Designing a nanobody against acylphosphatase

The target is acylphosphatase from Bacillota: MVLRYHMLVSGLVQGVGFRYFVWQNALRLHLTGWVKNLDSGDVELEAEGPADQLDTFIKQVEKGSRFSRVEFVKVDAIEPTHSHSFEILN

The starting binder is a nanobody, numbered sequentially along its chain: QVQLVESGGALVQPGGSLRLSCAASGFLLSEVSTRWYRQAPGKEREWVAGMRSDGGFTSYEDSVKGRFTISRDDARNTVYLQMNSLKPEDTAVYYCNVIYHGLYWGQGTQVTVSS

Every structure and outcome here comes from computer modelling, and none has been checked by experiment.

1. If you tried I99V in the binder's CDR3, what outcome for binding would you anticipate? A predicted improvement. Ile99 rests against the target's Tyr5, Ile58 and Val75, a hydrophobic patch where helix meets sheet. Valine keeps all three contacts with one carbon fewer, and the binder's Leu103 now reaches target Asp76. The smaller side chain may let the loop settle more comfortably. This variant becomes the current lead.

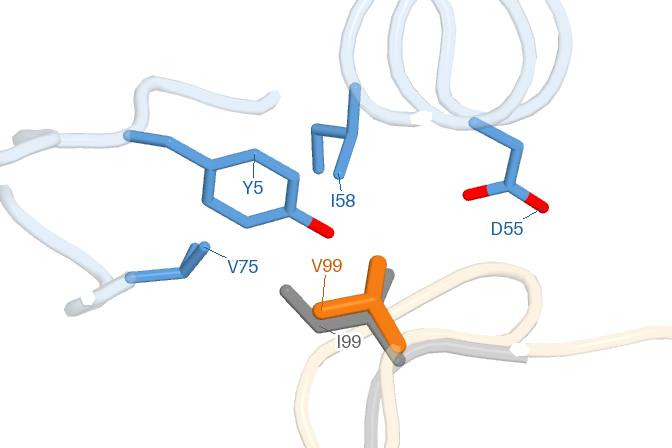
I99V beside target Tyr5, Asp55, Ile58 and Val75, with the old side chain gray, the new one orange and target residues blue. Here and below, any dashes link polar atoms that lie close in one sampled model; the discussion ignores those that don't recur across predictions.

2. Does the H101Y variant show enhanced predicted affinity over the current lead? No, it is comparable. His101 in CDR3 hydrogen-bonds to Asp52 and Asp55 on the target's helix. Tyrosine gives up those side-chain bonds but lies against both residues and keeps the backbone bond to Asp55, while the binder's Arg52 gains contact with target Phe72. Packing seems to compensate for the lost bonds. His101 stays.

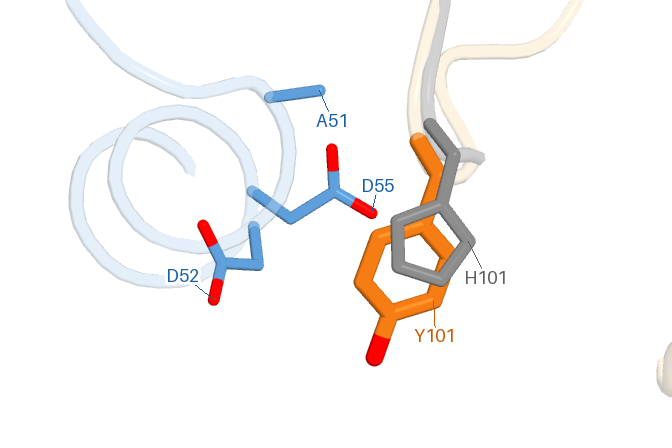
H101Y with target Ala51, Asp52 and Asp55.

3. Would a variant combining V99M, H101Y and L103V be expected to bind better or worse than the current lead? Far worse, and the model cannot place it reliably on the target. All three CDR3 residues had contacts: Val99 with the hydrophobic patch, His101 with the aspartates, and Leu103 with Asp76. Since H101Y was tolerated alone, suspicion falls on the longer methionine, the shorter valine or the combination. None is kept.

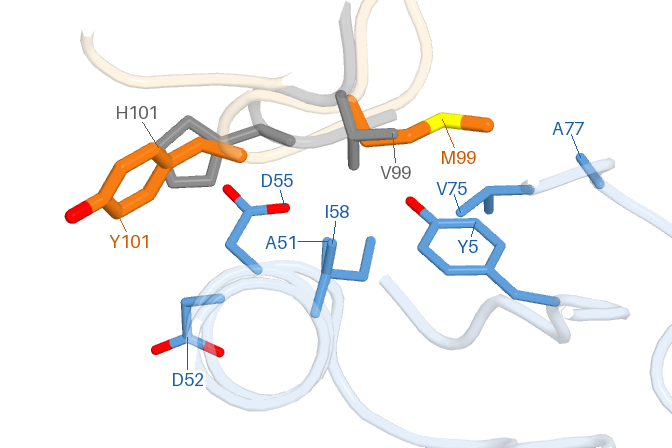
V99M and H101Y with target Tyr5, Ala51, Asp52, Asp55, Ile58, Val75 and Ala77.

4. What would you anticipate from R52K, Y100D and G102S together? A steep decline in predicted binding, with no dependable model of the complex. In the current lead, Arg52 of CDR2 hydrogen-bonds to the backbone of target Glu62, while Tyr100 and Gly102 only brush the target, both near its Asp55. An aspartate at 100 could be repelled by that acid, but this round cannot separate the three mutations. All are dropped.

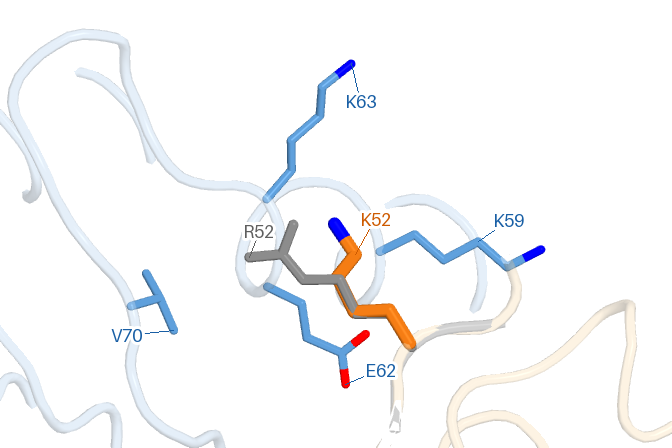
R52K overlaid on the earlier design's pose, with target Lys59, Glu62, Lys63 and Val70.

5. Does G102I enhance predicted affinity? No, it stays about level. Glycine at this CDR3 position grazes target Leu3, Tyr5 and Asp55, and isoleucine does little more against Leu3, Tyr5 and Ala51. Elsewhere, the binder's Ser33 gains contact with Phe72 and its Asn97 bonds to the Val75 backbone, but Glu31 loses its bond to target Lys59 and Val99 slips off Tyr5. These shifts appear to cancel, and Gly102 remains.

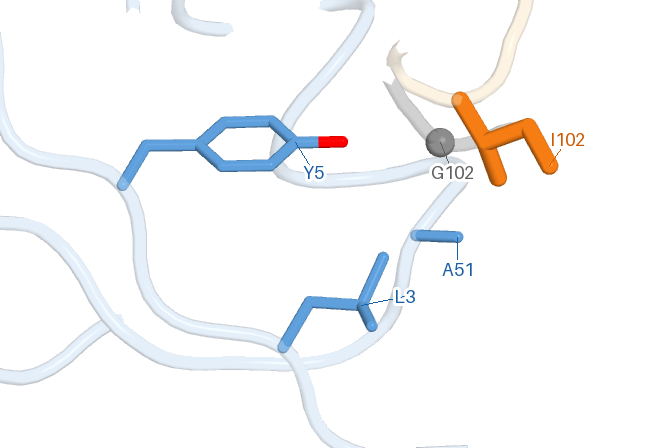
G102I with target Leu3, Tyr5 and Ala51.

6. Would the S33D variant bind better or worse in the model? Much worse, with no credible docking. Ser33 in CDR1 hydrogen-bonds to Glu62 on the target's helix. A hydroxyl can donate a hydrogen bond to a carboxylate, whereas a charged aspartate cannot, and would probably be repelled by it. The serine is retained.

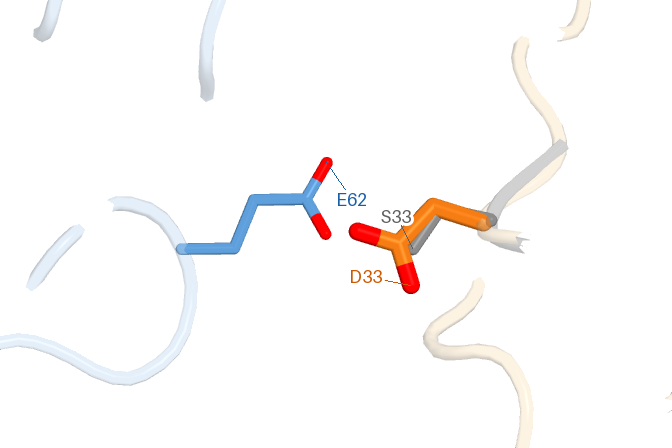
S33D overlaid on the earlier design's pose, with target Glu62.

7. If you tried G55D in the binder's CDR2, what would you expect for binding? A computed improvement. Neither the glycine nor the aspartate makes lasting contact with the target, so the contacts do not explain the gain. An effect on the loop's shape is conceivable. G55D joins I99V in the current lead.

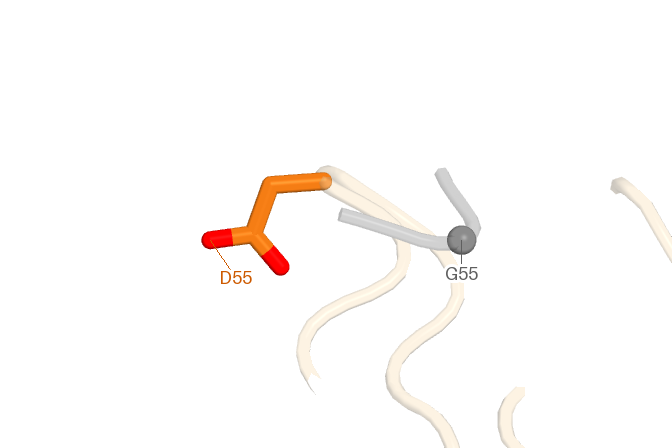
G55D, with the old binder overlaid on the new pose and no target residue near enough to draw.

8. Is predicted affinity enhanced by S59E? No, it is greatly diminished. Ser59 in CDR2 hydrogen-bonds to the backbone of Glu71 on a target strand. Glutamate contacts Phe72, but loses that bond and brings its negative charge close to Glu71's own. The binder's Arg52 takes up a bond to the Glu71 backbone, and Val99 and Gly102 gain contacts with target Asp55 as Val99 leaves Tyr5. Repulsion likely outweighs these gains, and the mutation is discarded.

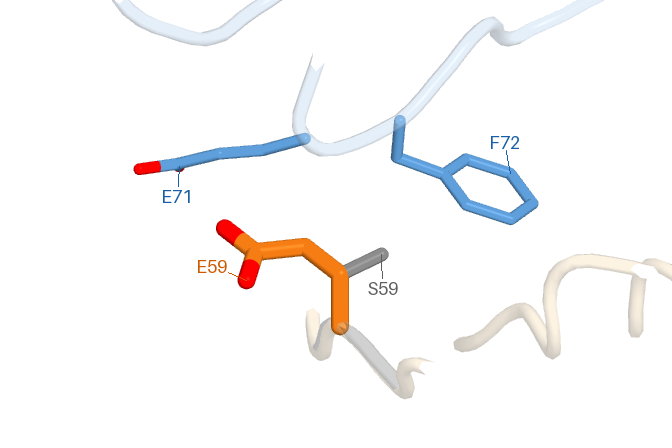
S59E with target Glu71 and Phe72, the old binder overlaid on the new pose.

9. Would R35G with S53P be predicted to bind better or worse than the current lead? Considerably worse, and the binder's position becomes uncertain. Arg35 in CDR1 forms a salt bridge with target Glu62, bonds to the Val73 backbone and leans on Phe72 and Val75. Ser53 in CDR2 has no consistent contact. Glycine removes the side chain and loosens the backbone, while proline constrains it, so either mutation could be responsible. Neither goes forward.

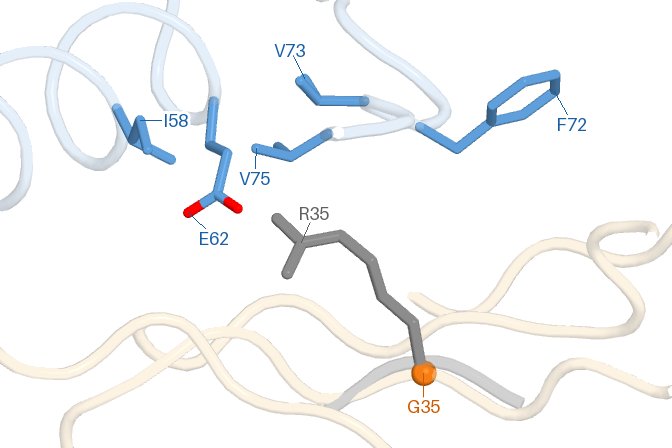
R35G with target Ile58, Glu62, Phe72, Val73 and Val75.

10. What outcome would you anticipate from E31D? Essentially no change in modelled binding. This CDR1 residue bonds to target Lys59 through its backbone, and aspartate does the same. Shortening the side chain while keeping its charge presumably matters little to such a contact. Glu31 stays.

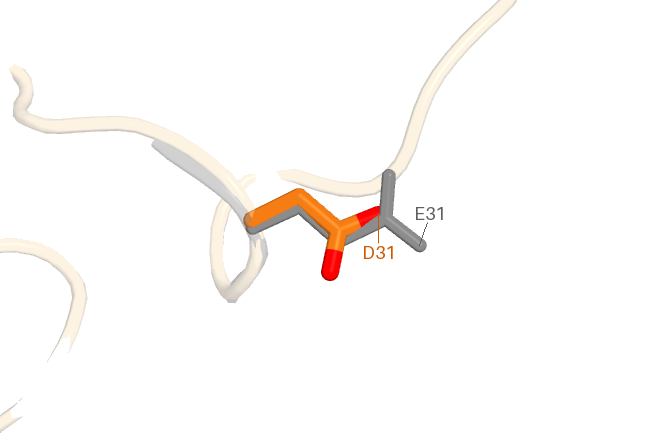
E31D, with no target residue close enough to be drawn.

11. Does the L103F variant show enhanced predicted affinity? No, the two are comparable. In the current lead, Leu103 lies across Tyr5, Asp76 and Ala77 on the target's sheet. Phenylalanine keeps these contacts and adds Val75. There seems to be room for a ring but little reward for it, and leucine is kept.

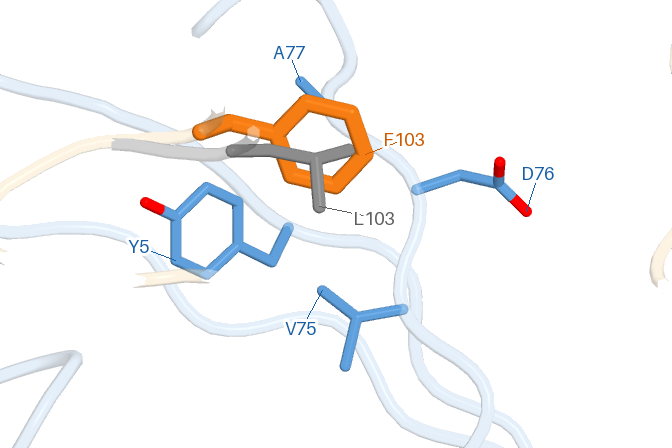
L103F with target Tyr5, Val75, Asp76 and Ala77.

12. Would V99I with H101G be expected to bind better or worse? Worse. Isoleucine touches the same Tyr5, Ile58 and Val75 as valine, but restores the residue that fared less well in round 1. Glycine keeps the backbone bond to target Asp55 and loses histidine's side-chain bonds to Asp52 and Asp55, without the packing that tyrosine offered. Both mutations may contribute, and the current lead stands.

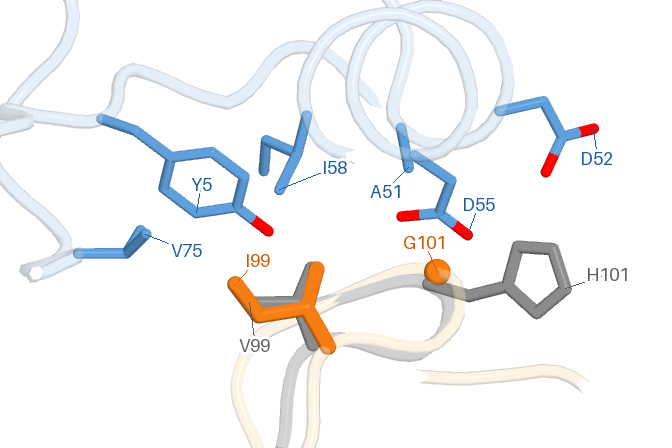
V99I and H101G with target Tyr5, Ala51, Asp52, Asp55, Ile58 and Val75.

13. If you tried D54Q in CDR2, what would you anticipate? Much the same predicted binding. Asp54 only skims target Lys63, and the longer, neutral glutamine skims Lys59, Glu62 and Lys63 without gripping any. The binder's Ser59 also loses its bond to the Glu71 backbone. Position 54 looks peripheral, and the aspartate remains.

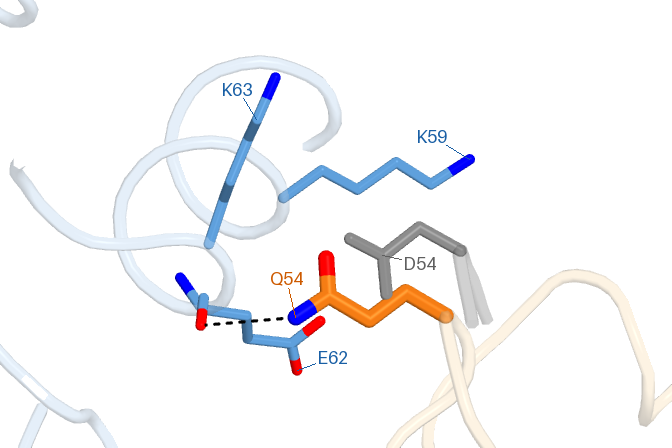
D54Q with target Lys59, Glu62 and Lys63.

14. Does Y100G enhance computed affinity? No, it diminishes it sharply, leaving no trustworthy binding arrangement. Tyr100 makes only glancing contact with target Asp55, so its contacts cannot account for the loss. The ring may instead support CDR3, holding its neighbors Val99 and His101 in place, where glycine would leave the loop floppy. That would also fit round 4, in which the ring was removed. Tyr100 is retained.

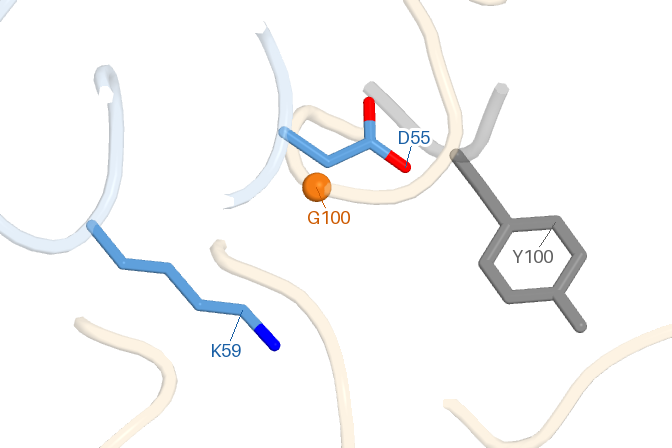
Y100G overlaid on the earlier design's pose, with target Asp55 and Lys59.

15. Would S33Y with G102F bind better or worse in the model? Far worse, and no convincing complex emerges. Ser33 bonds to target Glu62, and Gly102 sits lightly by Leu3, Tyr5 and Asp55. Both give way to large rings. Because position 102 accepted isoleucine, crowding at 33 is a reasonable suspect, though phenylalanine could also be too big. Both mutations are set aside.

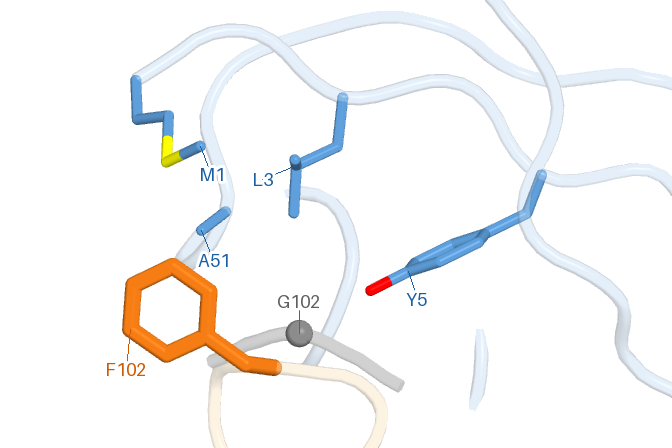
G102F with target Met1, Leu3, Tyr5 and Ala51.

16. What would you expect for binding from R35H? Essentially no predicted change. Histidine gives up arginine's salt bridge to Glu62, its bond to the Val73 backbone and its packing on Phe72 and Val75, keeping only faint contact with Glu62 and Val73. The binder's Leu103 gains Val75, while Arg52 loses a bond to the Val70 backbone. Arginine's many contacts apparently bring little net benefit, perhaps because burying its charge is costly. The current lead is unchanged.

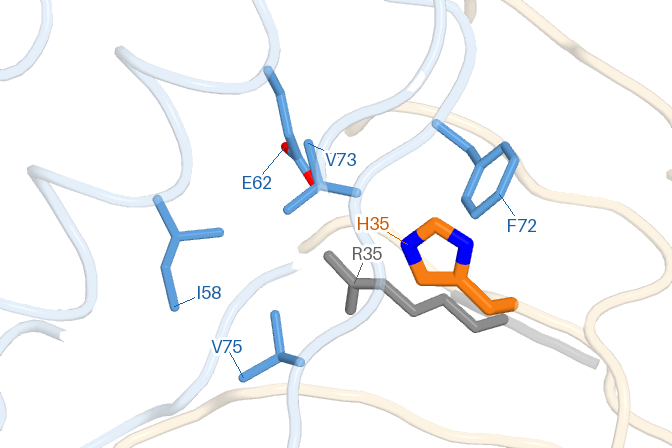
R35H with target Ile58, Glu62, Phe72, Val73 and Val75.

17. Does the variant with R52K and F57Y show enhanced predicted affinity? Yes, it does. In CDR2, Arg52 bonds to the backbone of Val70 in a target loop, whereas lysine bonds to the backbones of both Val70 and Glu62 and lies against Glu62. Tyr57 settles onto Glu71, which Phe57 only grazed, and the binder's Ser53 gains a hydrogen bond to Glu62. The loop seems to fit this acidic surface more closely, though neither mutation can be credited alone. Both enter the current lead, so lysine at 52 by itself is unlikely to explain round 4.

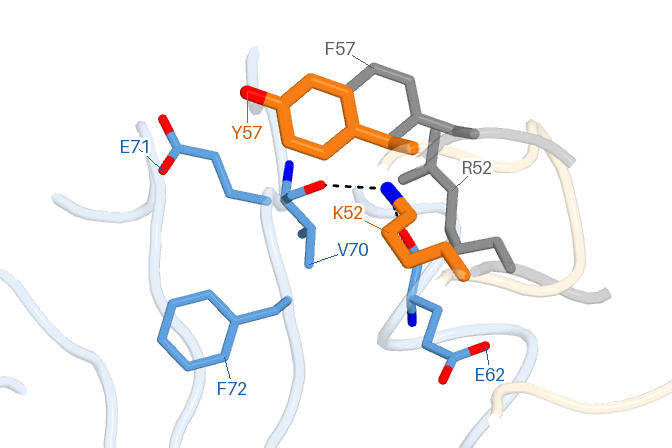
R52K and F57Y with target Glu62, Val70, Glu71 and Phe72.

18. Would the L103I variant be predicted to bind better or worse? Worse. Leu103 now makes a backbone hydrogen bond to target Tyr5 and rests on Asp76 and Ala77. Isoleucine touches Tyr5, Val75, Asp76 and Ala77, but that bond is gone. Branching next to the backbone may be awkward here, which would fit the tolerance of phenylalanine and the setback involving valine in round 3. Leucine stays.

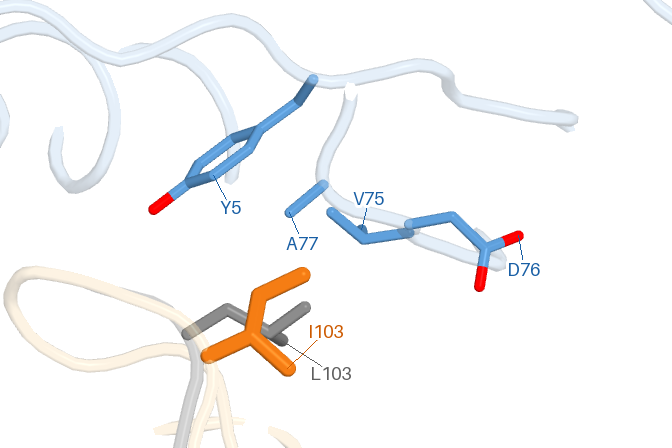
L103I with target Tyr5, Val75, Asp76 and Ala77.

19. If you tried R35A, Y100F and G102N together, what would you anticipate? An improvement in predicted binding. Ala35 trades arginine's contacts with Glu62, Val73 and Val75 for simple packing on Phe72. Phe100 keeps a ring and still just brushes target Asp55, while Asn102 sits against Leu3, which glycine hardly reached. The binder's Ser33, Lys52 and Leu103 gain contacts with Phe72, Glu71 and Val75 respectively, though Ser59 leaves Phe72. A small residue at 35 may let the surfaces draw closer, but no mutation is isolated. All three are kept, and the loss of arginine's contacts now looks an unlikely explanation for round 9.

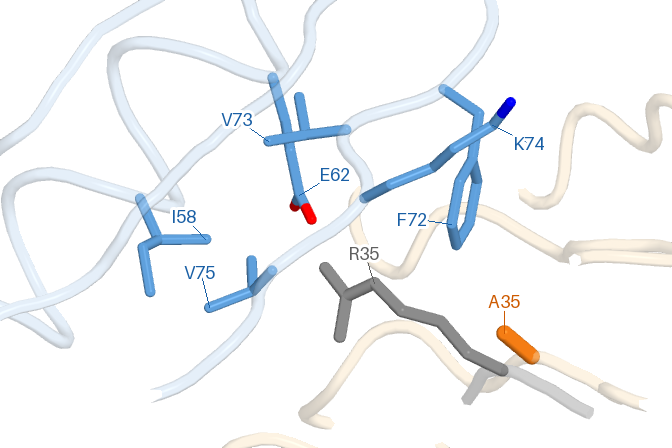
R35A with target Ile58, Glu62, Phe72, Val73, Lys74 and Val75.

The design from round 19 is the best overall. It carries R35A, R52K, G55D, F57Y, I99V, Y100F and G102N, has a confidently modelled interface, and is predicted to bind far better than the starting nanobody.

Its sequence is: QVQLVESGGALVQPGGSLRLSCAASGFLLSEVSTAWYRQAPGKEREWVAGMKSDDGYTSYEDSVKGRFTISRDDARNTVYLQMNSLKPEDTAVYYCNVVFHNLYWGQGTQVTVSS

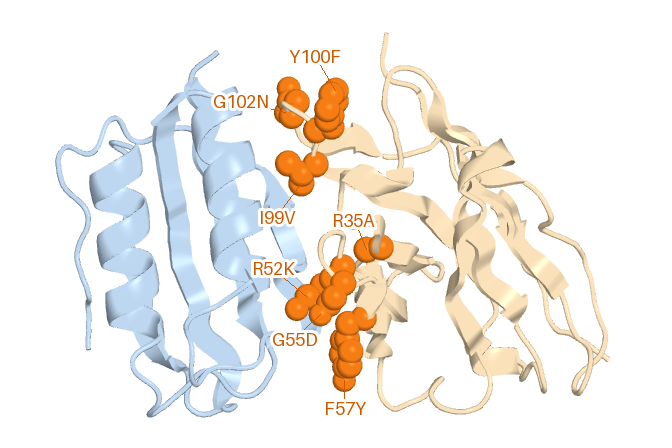
The final complex, with the target pale blue, the binder pale orange and the side chains that differ from the start as orange spheres.

So what does this target want from a binder? In CDR3, the predictions favor a compact valine at 99 against the target's Tyr5, Ile58 and Val75, and leucine or phenylalanine at 103 along the Val75 to Ala77 strand. Position 101 is well served by a histidine bonding to target Asp52 and Asp55, or a tyrosine lying against them. Position 100 seems to need an aromatic ring despite its slight contact, while 102 is more permissive, with asparagine reaching target Leu3.

Around the target's Glu62, Glu71 and Phe72, the predictions favor hydrogen-bond donors and close packing. The binder's Ser33 and Ser53 bond to Glu62, Lys52 bonds to the target backbone, and Tyr57 covers Glu71. Ala35 and the framework's Trp47 meet Phe72, and no salt bridge is needed from position 35. Aspartate at binder position 55 is also favored, for reasons the contacts do not reveal.

The predictions argue against acids at binder positions 33 and 59, which face target glutamates, against glycine at 100 and against isoleucine at 103. Methionine at 99, proline at 53 and a bulky ring at 33 deserve caution too, though each appeared only alongside other mutations.